User: How can a small helical binder cover a site where exposed aromatic and aliphatic side chains lie beside arginines and polar backbone? The target is an LRAT domain-containing protein from a Rhodospirillaceae bacterium.

Target: MIKSVVHDMLSGDQISVWLGVYRHYGIIVDDLTVIHNSKIAGQVVRETVDDFAGGRQVTNHGKAGTLPRDQIARNAIDTIGRPYKLFEFNCEHHVSEVSGRYPCSPQLRIVVFLAAASLLFSHAKA

Starting binder: SPPSPENYSPEQLREYYRLLRAEYKENFAEHVRELEAQGQPPFEEDRATYEANIAIFDLMIALQ

Predicted structure:
């Protein structure tokens, strides 16, 4: 599948960037804006695709699910401000929920393991 | 469904960590393939982060 650039993105598309440990996801809601559940912000936020990408290459996965595109976008907008929770509501749970899928996080076990192990070894150094 | 990690034998824990490591390796390989498909250079810190995380998996497997 040919990856879309920013200008080919449609409302309700699921996009992602690789953040080193895991792939981070968000939902396109209009021309150049994305809604995503940001661990850094501690909540669901709306920002530009450029700010979401942070200089990284964006992958467009196409329409996020089977709901109408305008419904996916409205669902995403309705979650703005909802708190980030690693185990219950991370970026993967968020995109699954707003697209009409069962909330799930395939990357969760890897992220949890690496976070815990990294913290353990970092504190041993300190 | 897999058992709770806290109830695993040392060999079950090693196998569980190997499975997570394999999944992480595939996730990173997919990321690299996506960059290559777009003609994009690697983000320098991503390779270093990947290698550090693989070392963490290898250490945890060895400690079991």
């Amino acid at each position: 599948m040919i990856k879309s650039v920013v200008h080919d993105m449609l409302s309700g598309d699921q996009i992602s960037v690789w953040l080193g440990v895991y792939r981070h996801y968000g939902i396109i809601v209009d021309d150049l804006t994305v809604i995503h559940n940001s661990k850094i912000a501690g909540q669901v936020v709306r920002e530009t695709v450029d700010d979401f990408a942070g200089g990284r290459q964006v992958t467009n996965h196409g329409k996020a699910g089977t709901l109408p595109r305008d419904q996916i976008a409205r669902n995403a907008i309705d979650t703005i401000g909802r708190p980030y929770k690693l185990f219950e509501f991370n970026c993967e749970h968020h995109v699954s929920e707003v697209s009409g899928r069962y909330p799930c996080s395939p990357q969760l076990r890897i992220v949890v393991f690496l976070a815990a192990a990294s913290l353990l070894f970092s504190h041993a150094k300190a | 469904s897999p058992p709770s990690p806290e109830n695993y034998s040392p060999e079950q824990l090693r196998e569980y960590y190997r499975l997570l490591r394999a999944e992480y390796k595939e996730n990173f390989a997919e990321h690299v393939r996506e960059l290559e498909a777009q003609g994009q250079p690697p983000f320098e810190e991503d390779r270093a982060t990947y290698e550090a995380n693989i070392a963490i998996f290898d250490l945890m497997i060895a400690l079991q």

Model: It must bury greasy surface without stranding polar groups. All structures and binding effects here are computed predictions, not laboratory measurements. Each trial makes replacements in the binder and is compared with the template, the best design so far.

User: The first trial is Pro2Phe/Phe28Tyr/His31Asp. Pro2 grazes the target's Arg109, while Phe28 and His31, in the first helix, rest on its Trp18.

Model: The modelled interface deteriorates, with no reliable placement of the binder. Added polarity beside the target's tryptophan may be unwelcome.

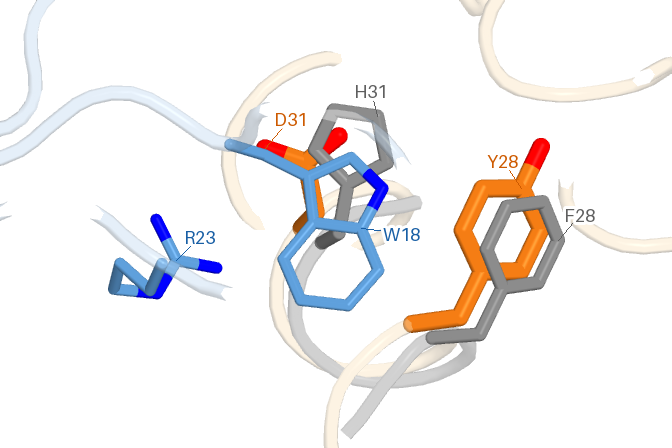
His31Asp and Phe28Tyr by the target's Trp18 and Arg23, with old side chains gray, new ones orange and target residues blue. Dashes in these pictures mark polar contacts in a single prediction; a bond that most other predictions lack is treated as absent in the text.

User: What about Tyr24Phe/Phe43Glu/Ile56Gln? Tyr24 touches the target's Trp18, Val21 and Ile110 and hydrogen-bonds to its Gly20 backbone. Phe43 meets its Arg56, and Ile56 its Leu114, Ser118 and Phe121.

Model: Predicted affinity is far lower, and the binding mode is uncertain. Losing the tyrosine hydroxyl or making either hydrophobic position polar could be responsible.

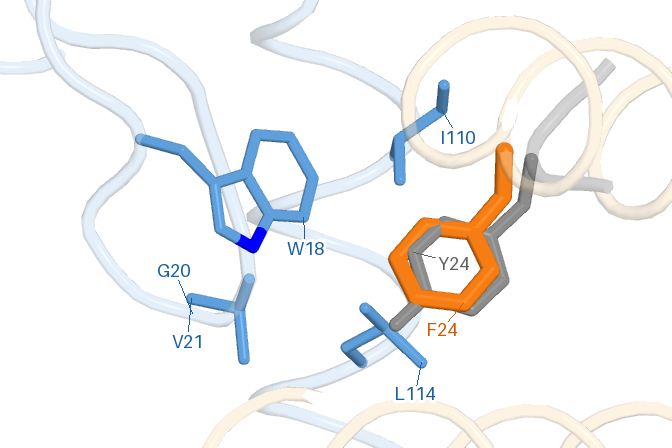
Tyr24Phe among the target's Trp18, Gly20, Val21, Ile110 and Leu114.

User: And Glu34Gly/Thr49Val? Glu34 brushes the target's Thr59; Thr49, in the second helix, lies against its Gly20.

Model: The modelled interface deteriorates sharply, leaving no dependable pose. Glycine may loosen the first helix, and valine lacks a hydroxyl to offer nearby backbone.

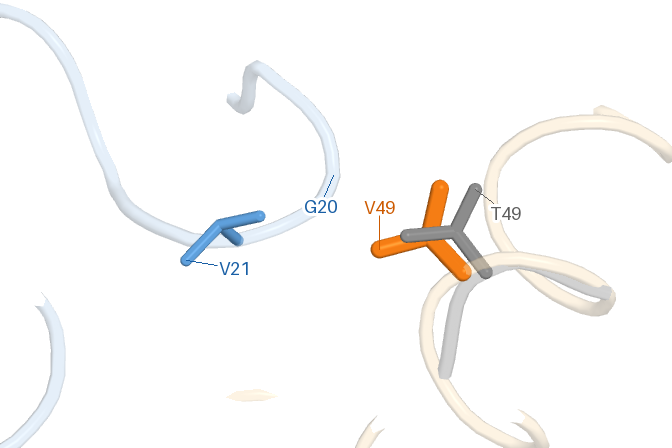
Thr49Val, overlaid on the template's pose, near the target's Gly20 and Val21.

User: His31Arg/Glu34Tyr/Gln38Trp? These residues meet the target's Trp18, Thr59 and Gln57 respectively, Gln38 through a hydrogen bond.

Model: Predicted affinity is much lower, without a credible pose. Bulkier side chains may fit this largely polar edge poorly.

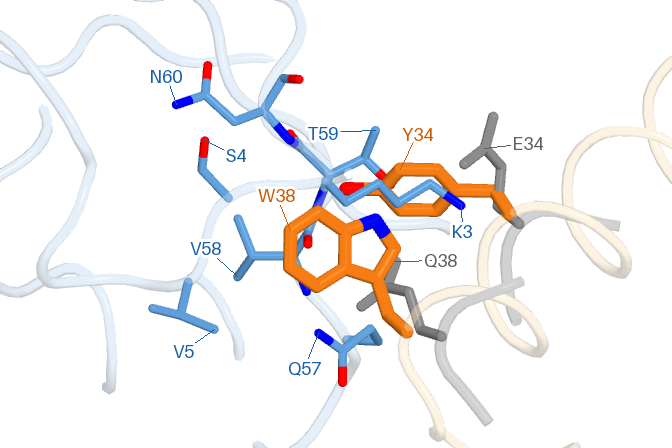
Gln38Trp and Glu34Tyr, overlaid on the template's pose, near the target's Gln57, Val58, Thr59 and Asn60.

User: Leu19Glu/Glu34Asp? Leu19 has no regular partner, and Glu34 only skims the target's Thr59.

Model: The modelled interface improves, making this the template. The binder's Glu19 and Glu23 both form salt bridges with the target's Arg109, while Asp34 packs against and hydrogen-bonds to its Thr59. Charge pairing and a shorter acid's fit may both help.

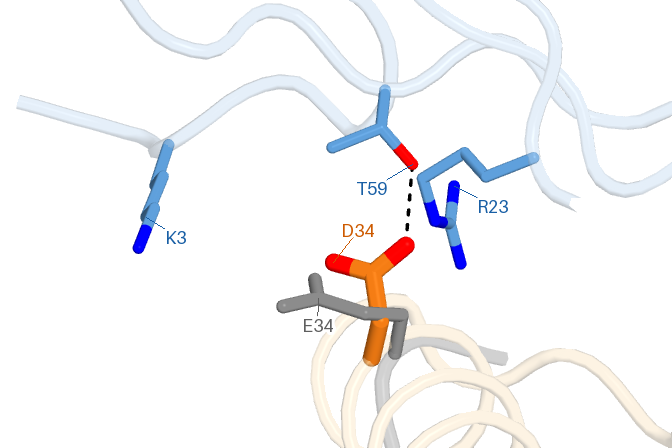
Glu34Asp beside the target's Lys3, Arg23 and Thr59.

User: Lys25Gln/Pro41Glu/Glu44Pro? None of these residues touches the target consistently.

Model: Predicted affinity is far higher, so this becomes the template. Gln25 and Pro44 make no lasting contact, but Glu41 gains a backbone hydrogen bond with the target's Gln57. Gln38 leaves that residue for the target's Val58 and Asn60 backbone, and Asp34 trades its hydrogen bond for a salt bridge with the target's Arg23. Relocating a proline may reshape the loop between the helices.

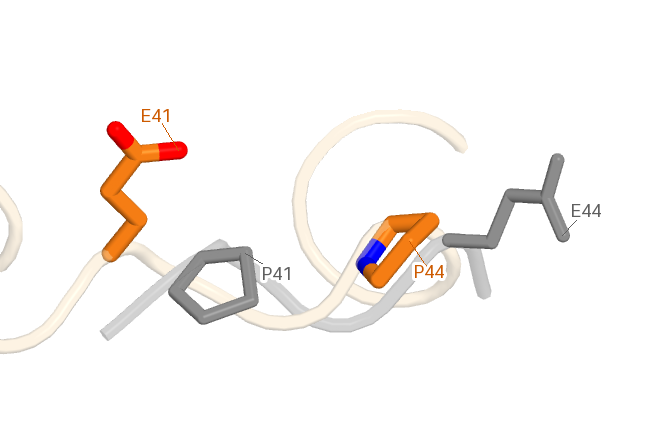
Pro41Glu and Glu44Pro, with no target residue near enough to draw.

User: Tyr16Trp/Phe43Leu/Asp46Glu? Tyr16 leans on the target's Arg109 and Asp46 on its Trp18. Phe43 now packs on its Gln57, with a backbone hydrogen bond too.

Model: The modelled interface deteriorates greatly. Trp16 and Glu46 make only glancing contacts, Leu43 disengages, and Gln38 loses both bonds to target backbone. The loop probably shifts.

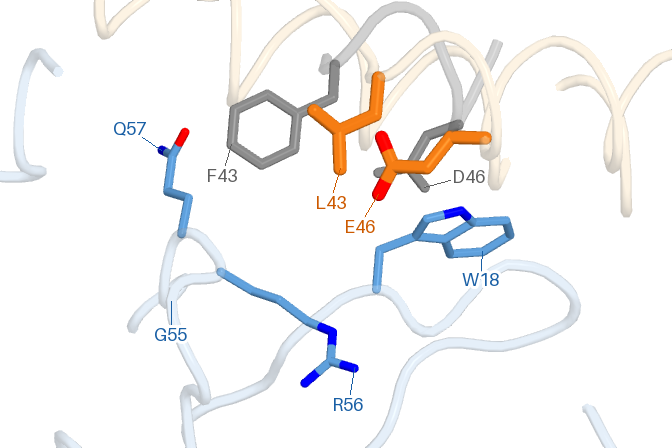
Phe43Leu and Asp46Glu near the target's Trp18, Arg56 and Gln57.

User: Glu23Asp/Asn27Phe/Pro42Tyr? Glu23 pairs with the target's Arg109, Asn27 touches its Trp18, and Pro42 grazes its Gln57.

Model: Predicted affinity is much lower. Asp23 keeps the salt bridge, and Phe27 adds the target's Pro106, Gln107 and Ile110. However, Tyr42 has no stable partner, and bonds to the target's Gln57 and Asn60 disappear. Extra packing apparently cannot offset a disturbed loop.

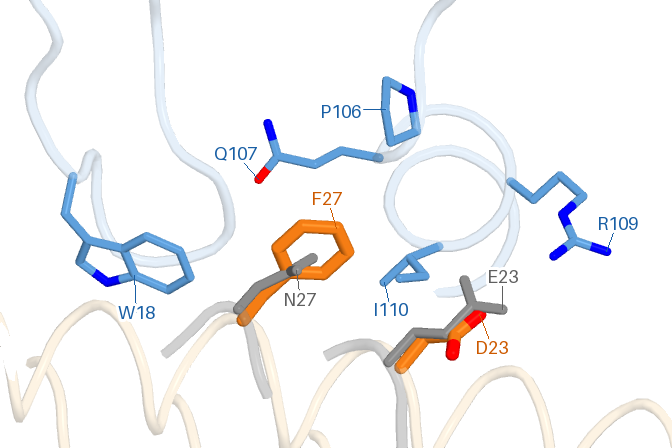
Asn27Phe and Glu23Asp by the target's Trp18, Pro106, Arg109 and Ile110.

User: Phe28Arg/Pro42Ala? Phe28 sits on the target's Trp18; Pro42 lightly touches its Gln57.

Model: The modelled interface deteriorates markedly. Arg28 still reaches the tryptophan, but Asp46 leaves it, Ala42 loses contact, and Gln38 and Phe43 each lose a hydrogen bond. Proline's rigidity may matter here.

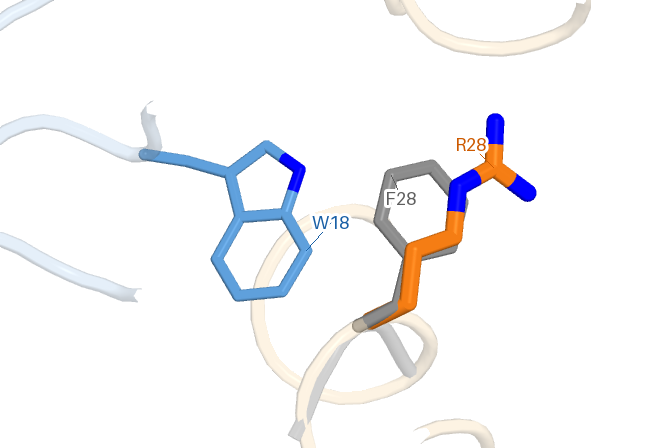
Phe28Arg against the target's Trp18.

User: Pro42Leu/Phe43Arg/Met60Lys? The first two adjoin the target's Gln57, and Met60 covers its Phe113, Ala117, Leu120 and Phe121.

Model: Predicted affinity is far lower. Lys60 retains only Phe113 of those partners, Leu42 disengages, and Arg43 approaches the target's Arg56. Repulsion and uncovered hydrophobic surface are both plausible costs.

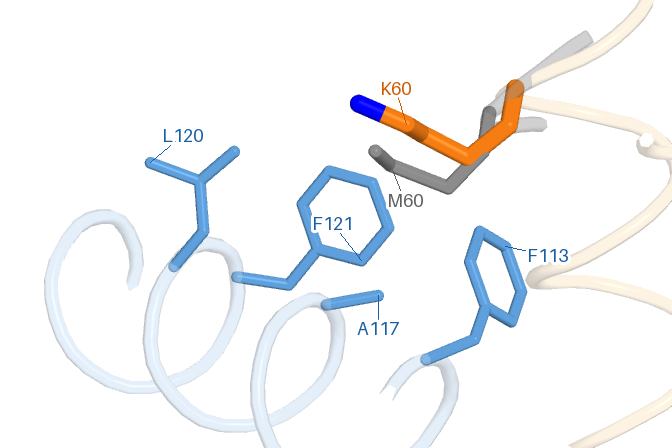
Met60Lys facing the target's Phe113, Ala117, Leu120 and Phe121.

User: Glu30Arg/Phe57Tyr? Glu30 skims the target's Arg23, while Phe57 nestles against its Phe113 and Leu114.

Model: The modelled interface deteriorates severely, and no trustworthy pose emerges. Arg30 could repel the target's arginine, or the new hydroxyl could be buried without a partner.

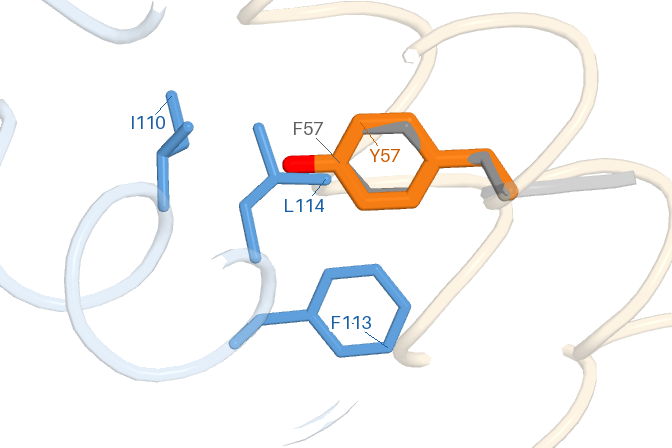
Phe57Tyr, overlaid on the template's pose, by the target's Ile110, Phe113 and Leu114.

User: Leu20Val/Phe28Ile/Leu63Phe? Leu20 contacts the target's Arg109 and Phe113, Phe28 its Trp18, and Leu63 its Phe121.

Model: Predicted affinity is much lower, although all three keep their partners and Val20 adds the target's Ile110. Gln38 loses its bond to the target's Val58, but contacts explain little here. Beta-branched residues may weaken the helix.

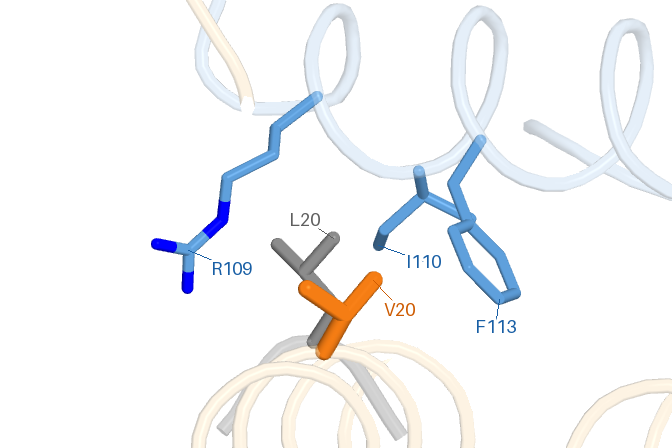
Leu20Val beside the target's Arg109, Ile110 and Phe113.

User: Leu20Arg/Leu35Arg/Asn53Arg? Leu20 meets the target's Arg109 and Phe113, and Leu35 its Gln57. Asn53 touches its Leu114 and hydrogen-bonds to its Gly20 backbone.

Model: The modelled interface deteriorates heavily, with the binder's position unresolved. Long cations probably suit neither snug packing sites nor an arginine-bearing surface.

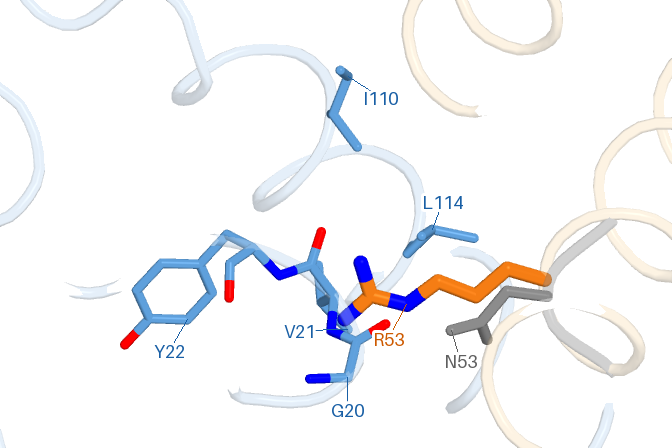
Asn53Arg, overlaid on the template's pose, near the target's Gly20, Val21, Ile110 and Leu114.

User: Phe28Arg/Pro42Tyr? Again, the original residues touch the target's Trp18 and, faintly, its Gln57.

Model: Predicted affinity is far lower. Arg28 stays on the tryptophan, Tyr42 finds no partner, and Gln38 abandons the target's backbone for its Gln57. The loop may again be displaced, though neither replacement is tested alone.

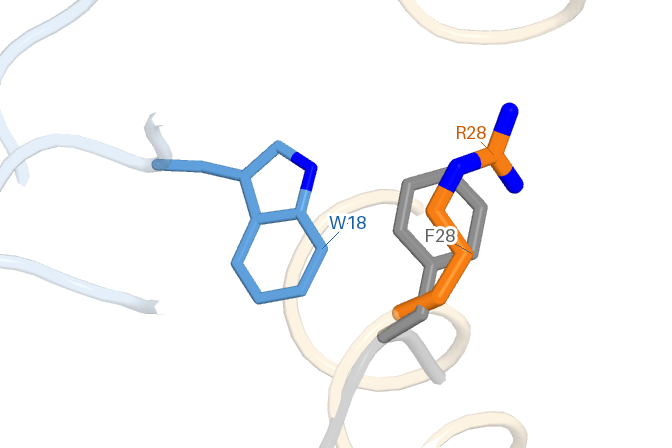
Phe28Arg next to the target's Trp18.

User: Pro3Ser/Tyr8Met/Leu63Ala? Pro3 and Tyr8 lack regular contacts; Leu63 rests on the target's Phe121.

Model: The modelled interface improves, and this becomes the template. None of the new residues holds a contact, and Gln40 loses a bond to the target's Gln57, but Leu35 and Gln38 now pack on its Thr59. The cause is unclear, though Leu63 appears dispensable.

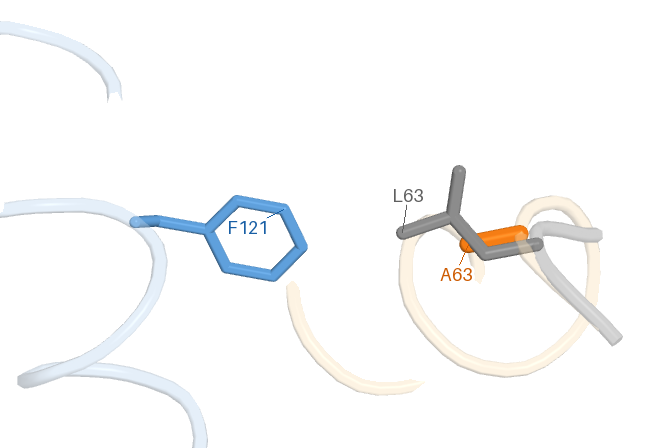
Leu63Ala near the target's Phe121.

User: Glu23Phe/Pro42His/Phe43Thr? Glu23 now just brushes the target's Pro106 and Ile110. Pro42 grazes its Gln57, which Phe43 holds by packing and a backbone bond.

Model: Predicted affinity is much lower. Phe23 packs more firmly on both partners, but His42 and Thr43 lose touch, Leu35 and Gln38 leave the target's Thr59, and Tyr24 leaves its Leu114. Loop disruption plausibly outweighs the added packing.

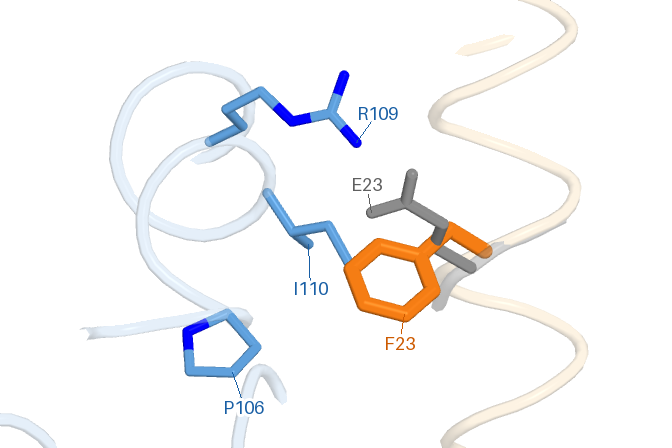
Glu23Phe by the target's Pro106, Arg109 and Ile110.

User: Tyr24Ile/Gly39Trp/Phe43Ser? Tyr24 spans the target's Trp18, Val21, Ile110 and Leu114 and bonds to its Gly20. Gly39 has no regular partner, and Phe43 holds the target's Gln57.

Model: The modelled interface deteriorates drastically, with no convincing pose. Two aromatic anchors vanish, and tryptophan may strain a turn suited to glycine.

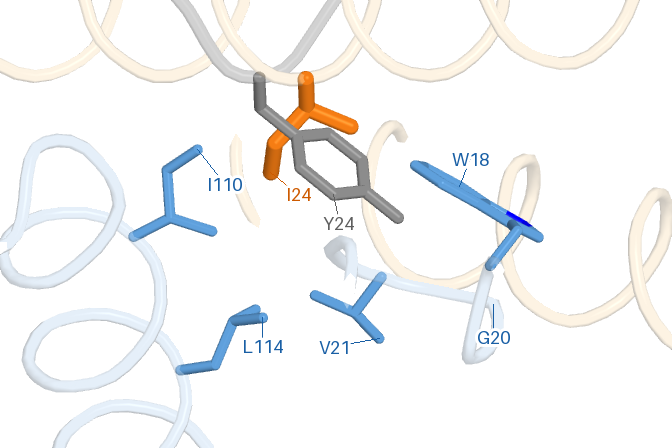
Tyr24Ile among the target's Trp18, Gly20, Val21, Ile110 and Leu114.

User: Which design is best overall, and what does this target want?

Model: The best combines Leu19Glu/Glu34Asp, Lys25Gln/Pro41Glu/Glu44Pro and Pro3Ser/Tyr8Met/Leu63Ala. Its interface is confidently modelled, and its predicted affinity is far higher than the starting binder's.

Best design: SPSSPENMSPEQLREYYRELRAEYQENFAEHVRDLEAQGQEPFPEDRATYEANIAIFDLMIAAQ

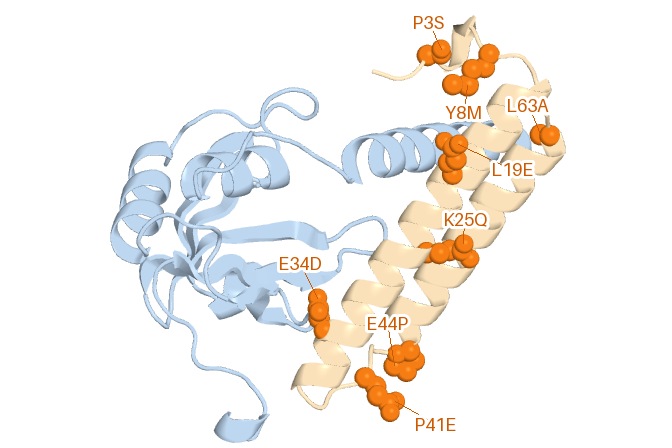
The final complex, with the target pale blue, the binder pale orange and side chains differing from the start as orange spheres.

Because replacements come in groups, individual preferences remain inferences. The predictions favor hydrophobic binder residues, Tyr17, Leu20, Ile56, Phe57, Leu59 and Met60, over the target helix bearing Phe113, Leu114 and Phe121. They favor Tyr24, Asn27, Phe28, His31 and Asp46 around the target's Trp18, with Tyr24 and Asn53 hydrogen-bonding to its Gly20 backbone.

At the polar edge, they favor a short acid at binder position 34 facing the target's Arg23, and Gln38 bonding to its Val58 and Asn60 backbone. The binder's loop fares best with Glu41, Pro42 and Phe43 beside the target's Gln57, followed by Pro44. The predictions disfavor cations near the target's arginines, polar groups on its hydrophobic patch, and extra packing gained at the expense of the loop's hydrogen bonds.